Designing a minibinder for a Sutterella thioester hydrolase

The target is a YbgC/YbaW family acyl-CoA thioester hydrolase from Sutterella.

Target sequence: MAHKVFEKPIRVHFSNCDPAGIVFHPQYFVLINELMEDFLEDVAGVGFIEIRRYGVGFPVVSVKTQFTKPSRPSDRLMGQVWVEKIGDKSIRFAFVLKDEAEERLRCVETSVCVKLTSDDQFVSWSIPAEIREALAPYVVESESEFLQIRA

Starting binder sequence: GDDDDDDEEELEKFLEKILKLFNKYKGLSPEELFKALKYIFLEYASEKLKEAVKNGGSGVIVEFRIDPEAFKEYFEKFMKRFRKFRRRRR

Structure prediction before any mutation:
């Protein structure tokens, strides 16, 4: 059984690029995190900045990215997001940016669920059931070798 | 074994240390606290990826993991700016 993939068109802007006219590598991180924000909001109702239904956020605690081909201003890419692993408190997101011909990067981000409690304390927290259920269709059936984080 | 499972426990422990920095700030609304959390993590990650890219070549794999000591420096800089913006909004 195949997992769902969240997709959104992404256009590379001049501001994402260095003077040589290609995407400055850390700017891919900006694009990826905007895509992650869209994914979480559209699928699970969780904005990065705002507390909405659950009082939780998903700060990114590790990132591994493989850059494969440069991107240029006005490139029209498809951004893809799914979930490689969902634990009690953590989510490992997978990302691809590509066009019809070639992949530009692969990225894995691990986030940990954080709750602001009623006494205004941030703590790590179990992922709320509604969020887990919303993300479940996007979770791979078995952990893949997509872009393993290794020592 | 040798994969990221061991590192995830360590990353959670590091996150807890960082959360204590945020928890010392009283009088912020829940929205302000989540904004601070998001922006500081993004700024930190962006700077660490910048450093990693400088050492890489074409086709490079780059990686960061949070480090509470390095994060604290970014936290202090951000909170100075954040408090400044709050005062100007009054």
């Amino acid at each position: 059984m195949a997992h769902k993939v969240f997709e959104k068109p992404i256009r590379v802007h001049f501001s994402n690029c260095d003077p040589a006219g290609i995407v400055f590598h850390p700017q891919y991180f900006v694009l990826i995190n905007e895509l992650m924000e869209d994914f979480l909001e559209d699928v699970a109702g969780v904005g990065f900045i705002e507390i909405r239904r659950y009082g939780v956020g998903f700060p990114v605690v590790s990132v591994k990215t493989q850059f494969t081909k440069p991107s240029r201003p006005s490139d029209r890419l498809m951004g893809q997001v799914w979930v490689e692993k969902i634990g009690d408190k953590s989510i490992r997101f997978a990302f691809v940016l590509k066009d019809e011909a070639e992949e530009r990067l692969r990225c894995v981000e691990t986030s940990v669920c954080v709750k602001l409690t009623s006494d205004d304390q941030f703590v790590s927290w179990s992922i709320p059931a509604e969020i887990r259920e919303a993300l479940a269709p996007y979770v791979v059936e078995s952990e893949s070798e997509f872009l393993q984080i290794r020592a | 074994g040798d994969d990221d499972d061991d590192d995830e426990e360590e990353l959670e422990k590091f996150l807890e240390k960082i959360l204590k920095l945020f928890n010392k700030y009283k009088g912020l609304s829940p929205e302000e606290l989540f904004k601070a959390l998001k922006y500081i993590f993004l700024e930190y990650a962006s700077e660490k990826l910048k450093e990693a890219v400088k050492n890489g070549g074409s086709g490079v794999i780059v990686e960061f993991r949070i480090d509470p000591e390095a994060f604290k420096e970014y936290f202090e800089k951000f909170m100075k700016r954040f408090r400044k913006f709050r005062r100007r909004r009054r």

All structures and binding outcomes here are computed predictions rather than measurements.

1. The first mutant, Phe34Asp, replaces a ring on the binder's second helix that rests against target Ile51, Val56, Gly57 and Phe122. Against the target, this form is predicted to perform worse than the starting binder, which remains the working design. Asp34 touches only target Phe48, and is probably too short and polar for this greasy patch.

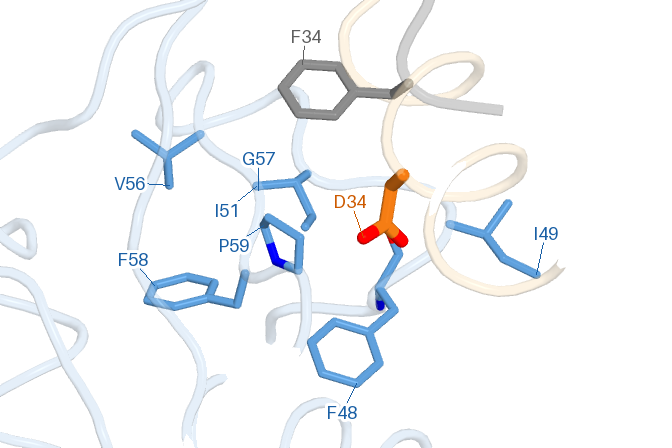
Phe34Asp near target Phe48, Ile51 and Val56, with the old side chain gray, the new one orange and target residues blue. These views use one predicted model apiece and draw its polar contacts as dashes; the text counts only contacts that most of the models share.

2. This mutant combines Glu12Val, Leu15Arg, Asn23Ser and Gly59Pro. Originally, Glu12 bonds with target Lys89 and Ser124, Leu15 meets target Val61, Val112 and Val114, Asn23 contacts target Gln121 and Phe122, and Gly59 grazes target Phe67. The mutant's predicted binding falls short of the working design's. Val12 and Ser23 lose steady contact, Arg15 turns to target Ser124, and Pro59 meets target Gln66 and Thr68. Leaving the target's valines may contribute, though no substitution is isolated.

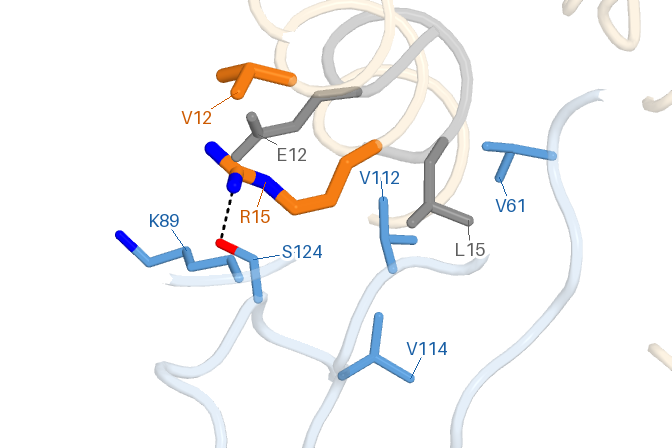
Leu15Arg and Glu12Val near target Val61, Lys89, Val112 and Ser124.

3. Phe34Asn puts a neutral amide in place of the ring lying against target Ile51 and Phe122. The binder with Phe34Asn is a weaker predicted hit than the working design. Asn34 only skims target Ile51 and Gly57 through Pro59. Since aspartate and asparagine both lose, missing hydrophobic bulk is a likelier cause than charge alone.

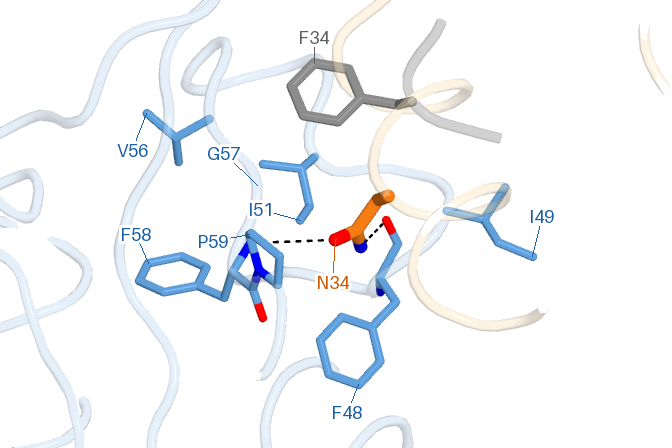
Phe34Asn near target Ile51, Gly57, Phe58 and Pro59.

4. Leu42Met alters a second-helix residue that just brushes target Phe29 and Asn33. This form is predicted to perform better against the target and becomes the working design. Met42 settles against target Phe29 and Val30, suggesting that its longer, unbranched chain reaches this target helix more easily.

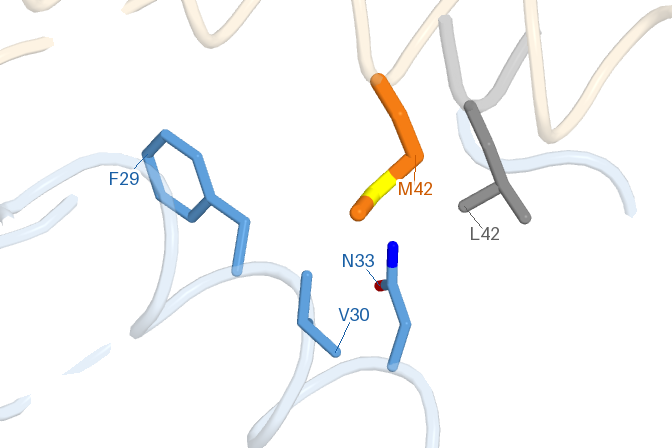
Leu42Met near target Phe29, Val30 and Asn33.

5. Leu37Ala shortens a second-helix side chain that leans on target Pro59. The mutant's modelled binding underperforms the working design by a wide margin. Ala37 has no lasting target contact, presumably because a methyl group cannot span the gap to the proline ring.

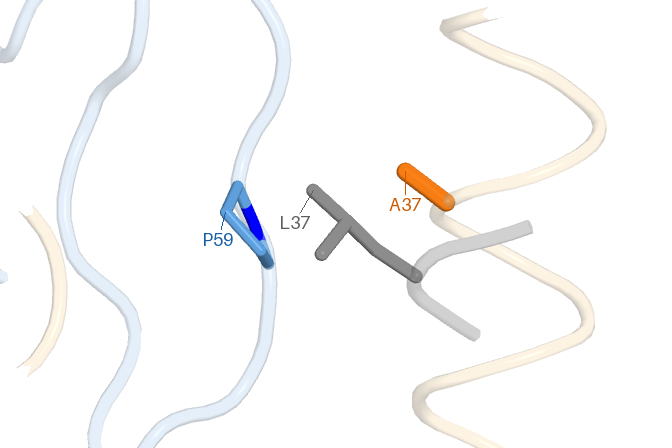
Leu37Ala beside target Pro59.

6. Lys35Leu changes a second-helix residue with no consistent target partner. The resulting binder is a weaker predicted hit than the working design. Leu35 finds no partner either, and although contacts shift elsewhere, they do not clearly explain the loss.

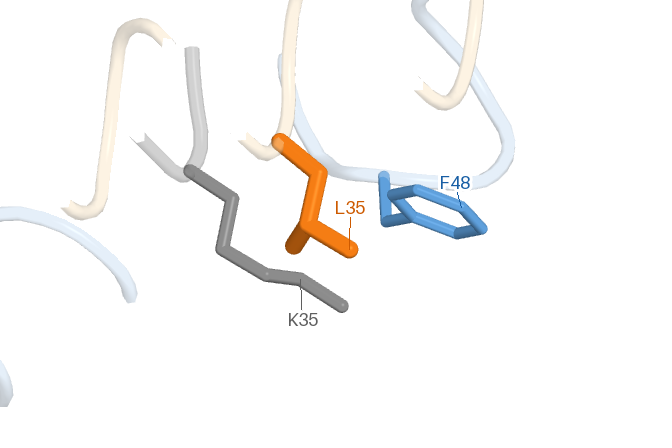
Lys35Leu near target Phe48.

7. Leu37Met comes with Phe64Tyr and Arg65Glu on the binder's strand. Leu37 touches target Pro59, Phe64 meets target Phe29 and pairs with target Val63 through the backbone, and Arg65 lies against target Ser62. Against the target, this form is expected to perform far worse than the working design. Met37 keeps its contact, Tyr64 keeps the pairing, and Glu65 disengages. Binder Phe41 also loses target Ser62 and Val63, so the damage may be spread over several positions.

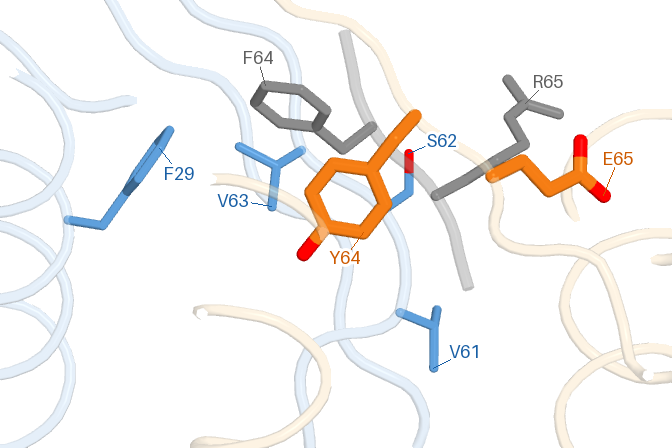
Phe64Tyr and Arg65Glu near target Phe29, Ser62 and Val63.

8. Glu12Tyr, Glu31Lys, Phe41Val and Ile66Val come together. In the working design, Glu12 touches target Lys89 and Val112, Glu31 skims the target loop around Ile49, Phe41 spans target Val60 through Val63, and Ile66 holds target Val61. The mutant's predicted binding falls far below the working design's. Tyr12 adds target Ser90 and Lys31 meets target Phe48, but Val41 retains only target Val60, and Val66 loses contact. A looser grip on the target strand plausibly outweighs the additions.

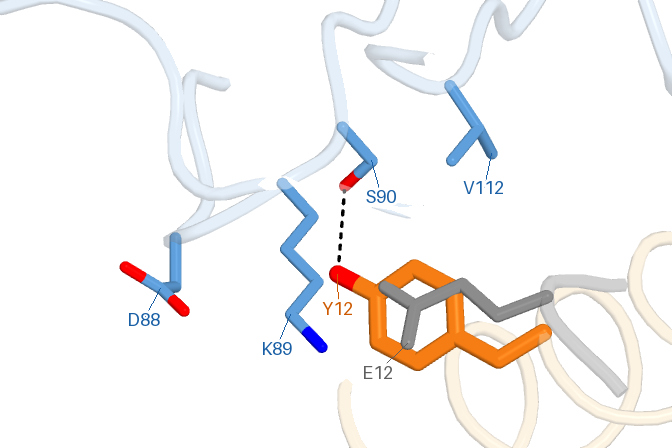
Glu12Tyr near target Lys89, Ser90 and Val112.

9. This mutant carries Phe22Met, Leu28Phe, Phe34Tyr and Leu37Tyr. Beforehand, Phe22 has no steady partner, Leu28 touches target Phe122, Phe34 covers the patch around target Ile51, and Leu37 meets target Pro59. This binder is a stronger predicted hit and becomes the working design. Met22 reaches target Phe122 as Phe28 leaves it. Tyr34 and Tyr37 keep hydrophobic contacts while hydrogen bonding to the backbones of target Phe58 and Val60, respectively. That combination may explain the gain, though the four substitutions share the credit.

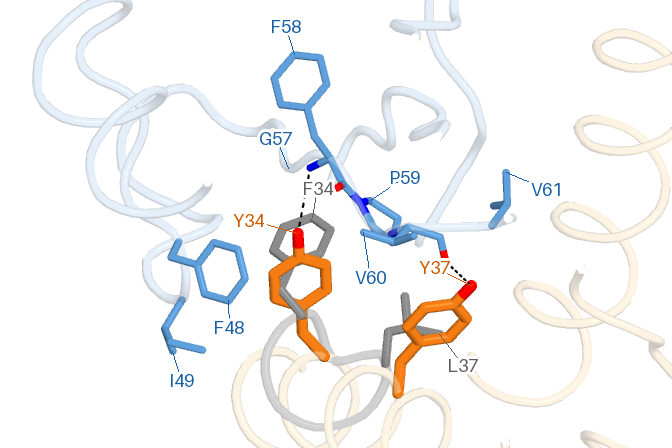
Phe34Tyr and Leu37Tyr near target Ile49, Phe58, Pro59 and Val60.

10. Next come Glu8Asp, Leu15Glu, Tyr34Glu and Phe64Gln. Glu8 forms salt bridges with target Lys85 and Arg92, Leu15 touches target Val61 and Val112, Tyr34 sits by target Ile51 and Pro59, and Phe64 meets target Val63. Against the target, this form is predicted to perform worse than the working design. Asp8 disengages, Glu15 moves to target Ser124, Glu34 bonds to the backbone of target Glu50 and Ile51, and Gln64 stays paired. The new hydrogen bonds probably cannot repay the lost salt bridges and hydrophobic cover.

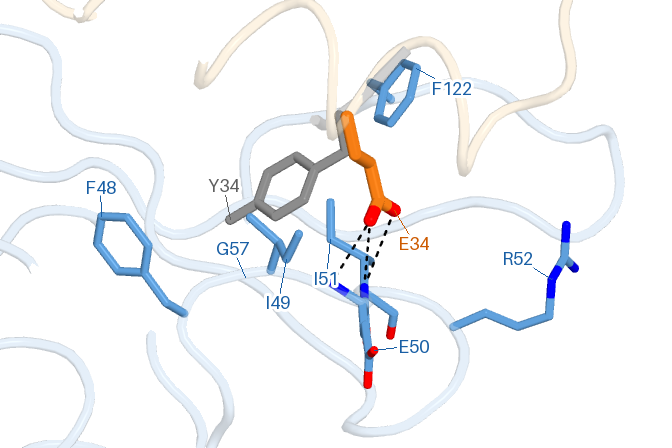
Tyr34Glu near target Glu50, Ile51 and Phe122.

11. Gly1Glu, Met22Phe, Lys50Ala and Phe64Tyr are combined. Gly1 grazes target Glu143, Met22 touches target Phe122, Lys50 lies along target Phe24 and Pro26, and Phe64 meets target Val63. The mutant's computed binding underperforms the working design. Phe22 and Tyr64 preserve their contacts, Glu1 and Ala50 have no steady ones, and the binder's strand loses a backbone bond to target Phe67. Either that bond or the lysine's contacts could matter.

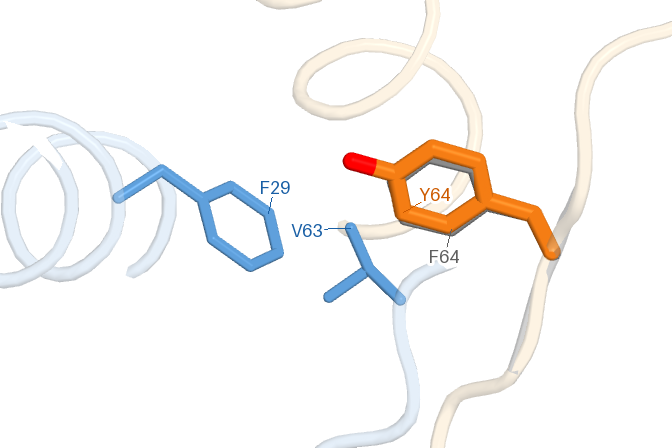
Phe64Tyr near target Phe29 and Val63.

12. This mutant has Leu15Lys, Tyr37Leu and Phe41Val. Leu15 contacts target Val61 and Val112, Tyr37 engages target Pro59 and Val60, and Phe41 covers target Val60, Val61 and Val63. The binder is a much weaker predicted hit than the working design. Lys15 bonds to target Cys113 and Ser124 but leaves target Val61, Leu37 lacks the tyrosine's hydrogen bond, and Val41 reaches only target Val60. Both mutants containing Phe41Val lose heavily, which suggests, without proving, that the ring matters.

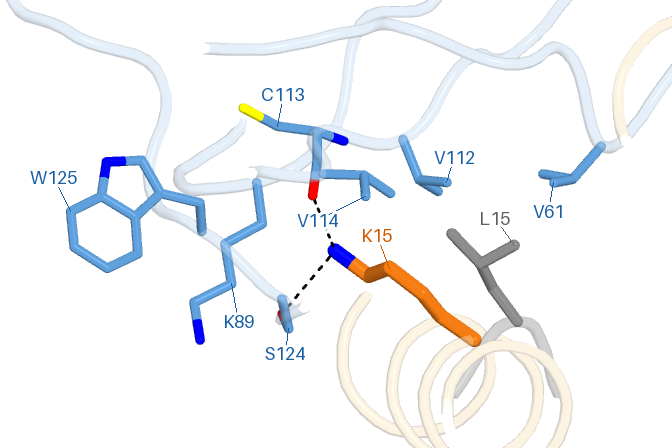
Leu15Lys near target Val61, Val112, Cys113 and Ser124.

13. Glu12Met removes a first-helix charge beside target Lys89 and Val112. Against the target, this form is predicted to perform on a par with the working design, and it is not kept. Met12 touches the same residues, so the charge seems dispensable in this setting.

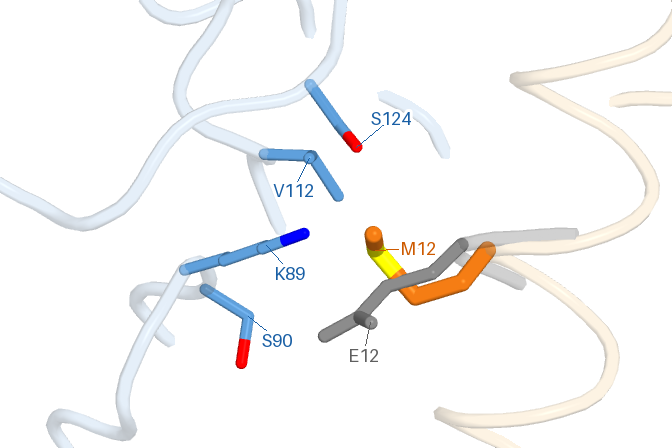
Glu12Met near target Lys89 and Val112.

14. Phe64Met replaces a strand residue that meets target Val63 through both packing and backbone pairing. The mutant's modelled binding parallels that of the working design, which stands. Met64 loses the packing but keeps the pairing, suggesting that the backbone matters more here than the ring.

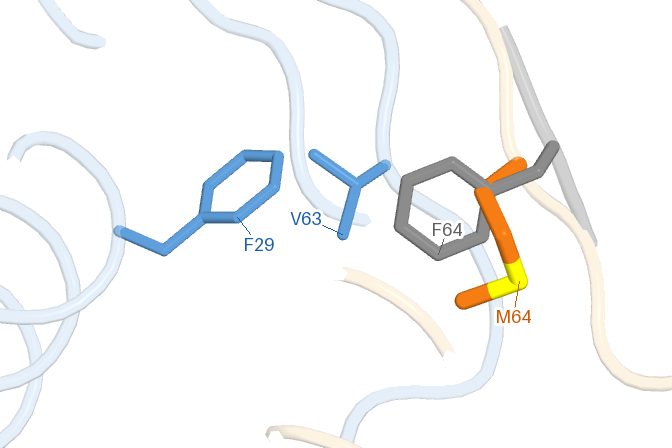
Phe64Met near target Phe29 and Val63.

15. Ile66Leu alters the residue just past the binder's strand, which touches target Val61 and pairs with its backbone. The binder with Ile66Leu is predicted to be a comparable hit to the working design and is set aside. Leu66 preserves both interactions, probably because it matches isoleucine in size and greasiness.

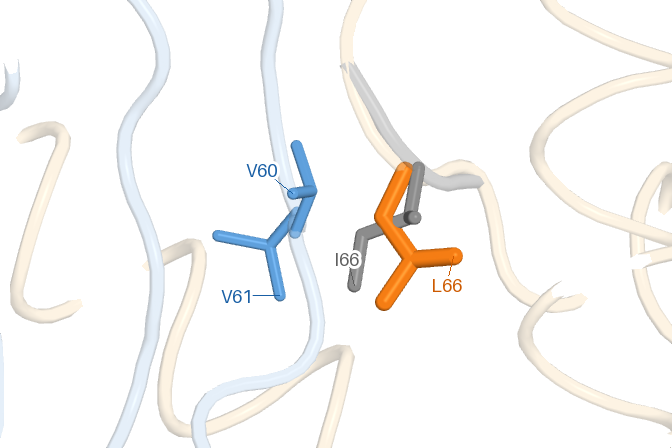
Ile66Leu near target Val60 and Val61.

16. Glu31Gln accompanies Val60Lys and Ile61Val. Glu31 forms a salt bridge with target Arg52, binder Val60 pairs with target Phe67, and binder Ile61 touches target Gln66 and Ile149. This form is expected to perform about as well as the working design, which stays unchanged. Gln31 trades the salt bridge for hydrogen bonds to the backbone of target Ile49 and Ile51. The binder's Lys60 and Val61 retain the old partners, which may be why little changes.

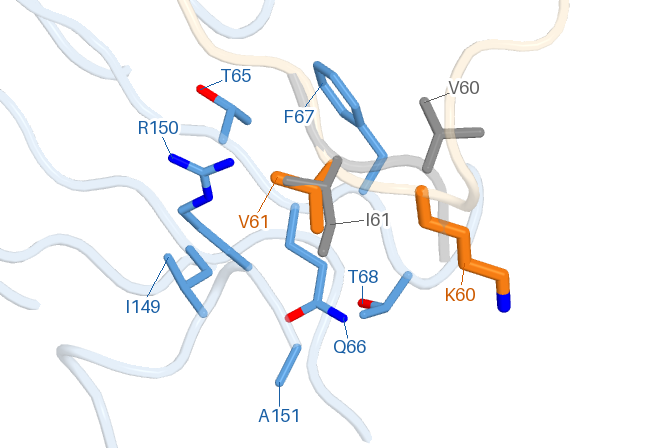
Ile61Val and Val60Lys near target Gln66, Phe67, Ile149 and Arg150.

17. This mutant combines Asp4Tyr, Leu19Ile and Leu33Thr. Asp4 forms a salt bridge with target Arg92, Leu19 contacts target Val114, Phe122 and Val123, and Leu33 touches target Phe122. Its predicted binding trails the working design's. Ile19 and Thr33 keep those partners, but Tyr4 shifts to target Ser62, and binder Asp5 and Glu8 lose their salt bridges to target Lys85. Poorer charge pairing is a plausible cause.

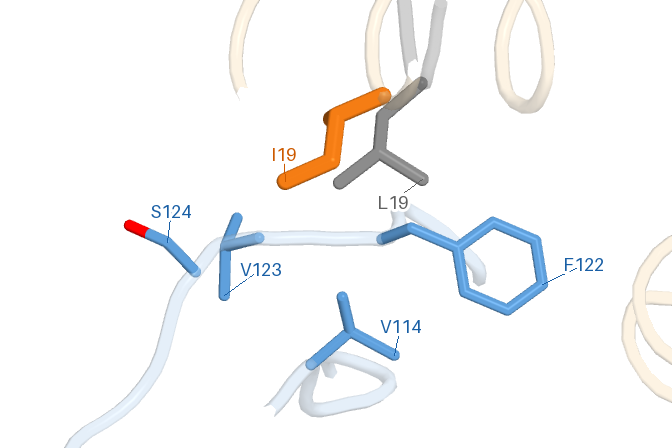
Leu19Ile near target Val114, Phe122, Val123 and Ser124.

18. Glu31Gln returns alongside Ala45Leu and Val62Phe. Glu31 pairs with target Arg52, Ala45 touches target Phe29, and Val62 contacts target Phe67 while bonding to the backbone of target Thr65. This binder is a stronger predicted hit and becomes the working design. Gln31 again bonds to target Ile49 and Ile51, Leu45 spans target Phe29 and Val63, and Phe62 keeps only the backbone bond. Leucine may fill space between the target's helix and strand, but no mutant tests it alone.

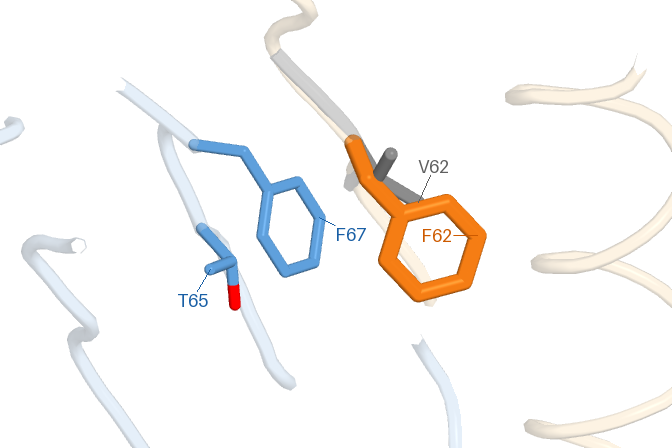
Val62Phe near target Thr65 and Phe67.

Mutant 18 is the best design overall, with a confidently modelled interface and far better predicted binding than the start. It carries Phe22Met, Leu28Phe, Glu31Gln, Phe34Tyr, Leu37Tyr, Leu42Met, Ala45Leu and Val62Phe.

Final binder sequence: GDDDDDDEEELEKFLEKILKLMNKYKGFSPQELYKAYKYIFMEYLSEKLKEAVKNGGSGVIFEFRIDPEAFKEYFEKFMKRFRKFRRRRR

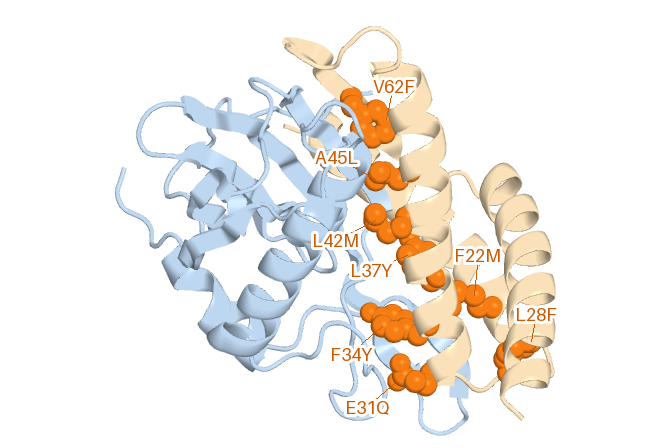
The final complex, with the target pale blue, the binder pale orange and side chains that differ from the start as orange spheres.

The predictions favor large, mostly hydrophobic side chains along the binder's second helix. Position 34 suits an aromatic ring near target Ile51 and Phe122, and position 37 needs enough length to reach target Pro59; tyrosines at both also bond to the target backbone. Methionine at 42, against target Phe29, is the only gain shown by a lone substitution. Support for binder Phe41 and Leu45 comes from combined mutants.

On the first helix, the favored designs keep Leu15 and Leu19 against the target's valines, and acidic residues near target Lys85 and Arg92. Binder residues 60 to 66 pair with the backbone of the target strand from Val61 to Phe67, and tolerate some side-chain changes, including Met64 and Leu66.

The predictions argue against small polar residues at binder position 34, alanine at 37 and, for unclear reasons, leucine at 35. Less directly, they discourage a charge at 15, valine at 41 and changes that loosen the strand pairing.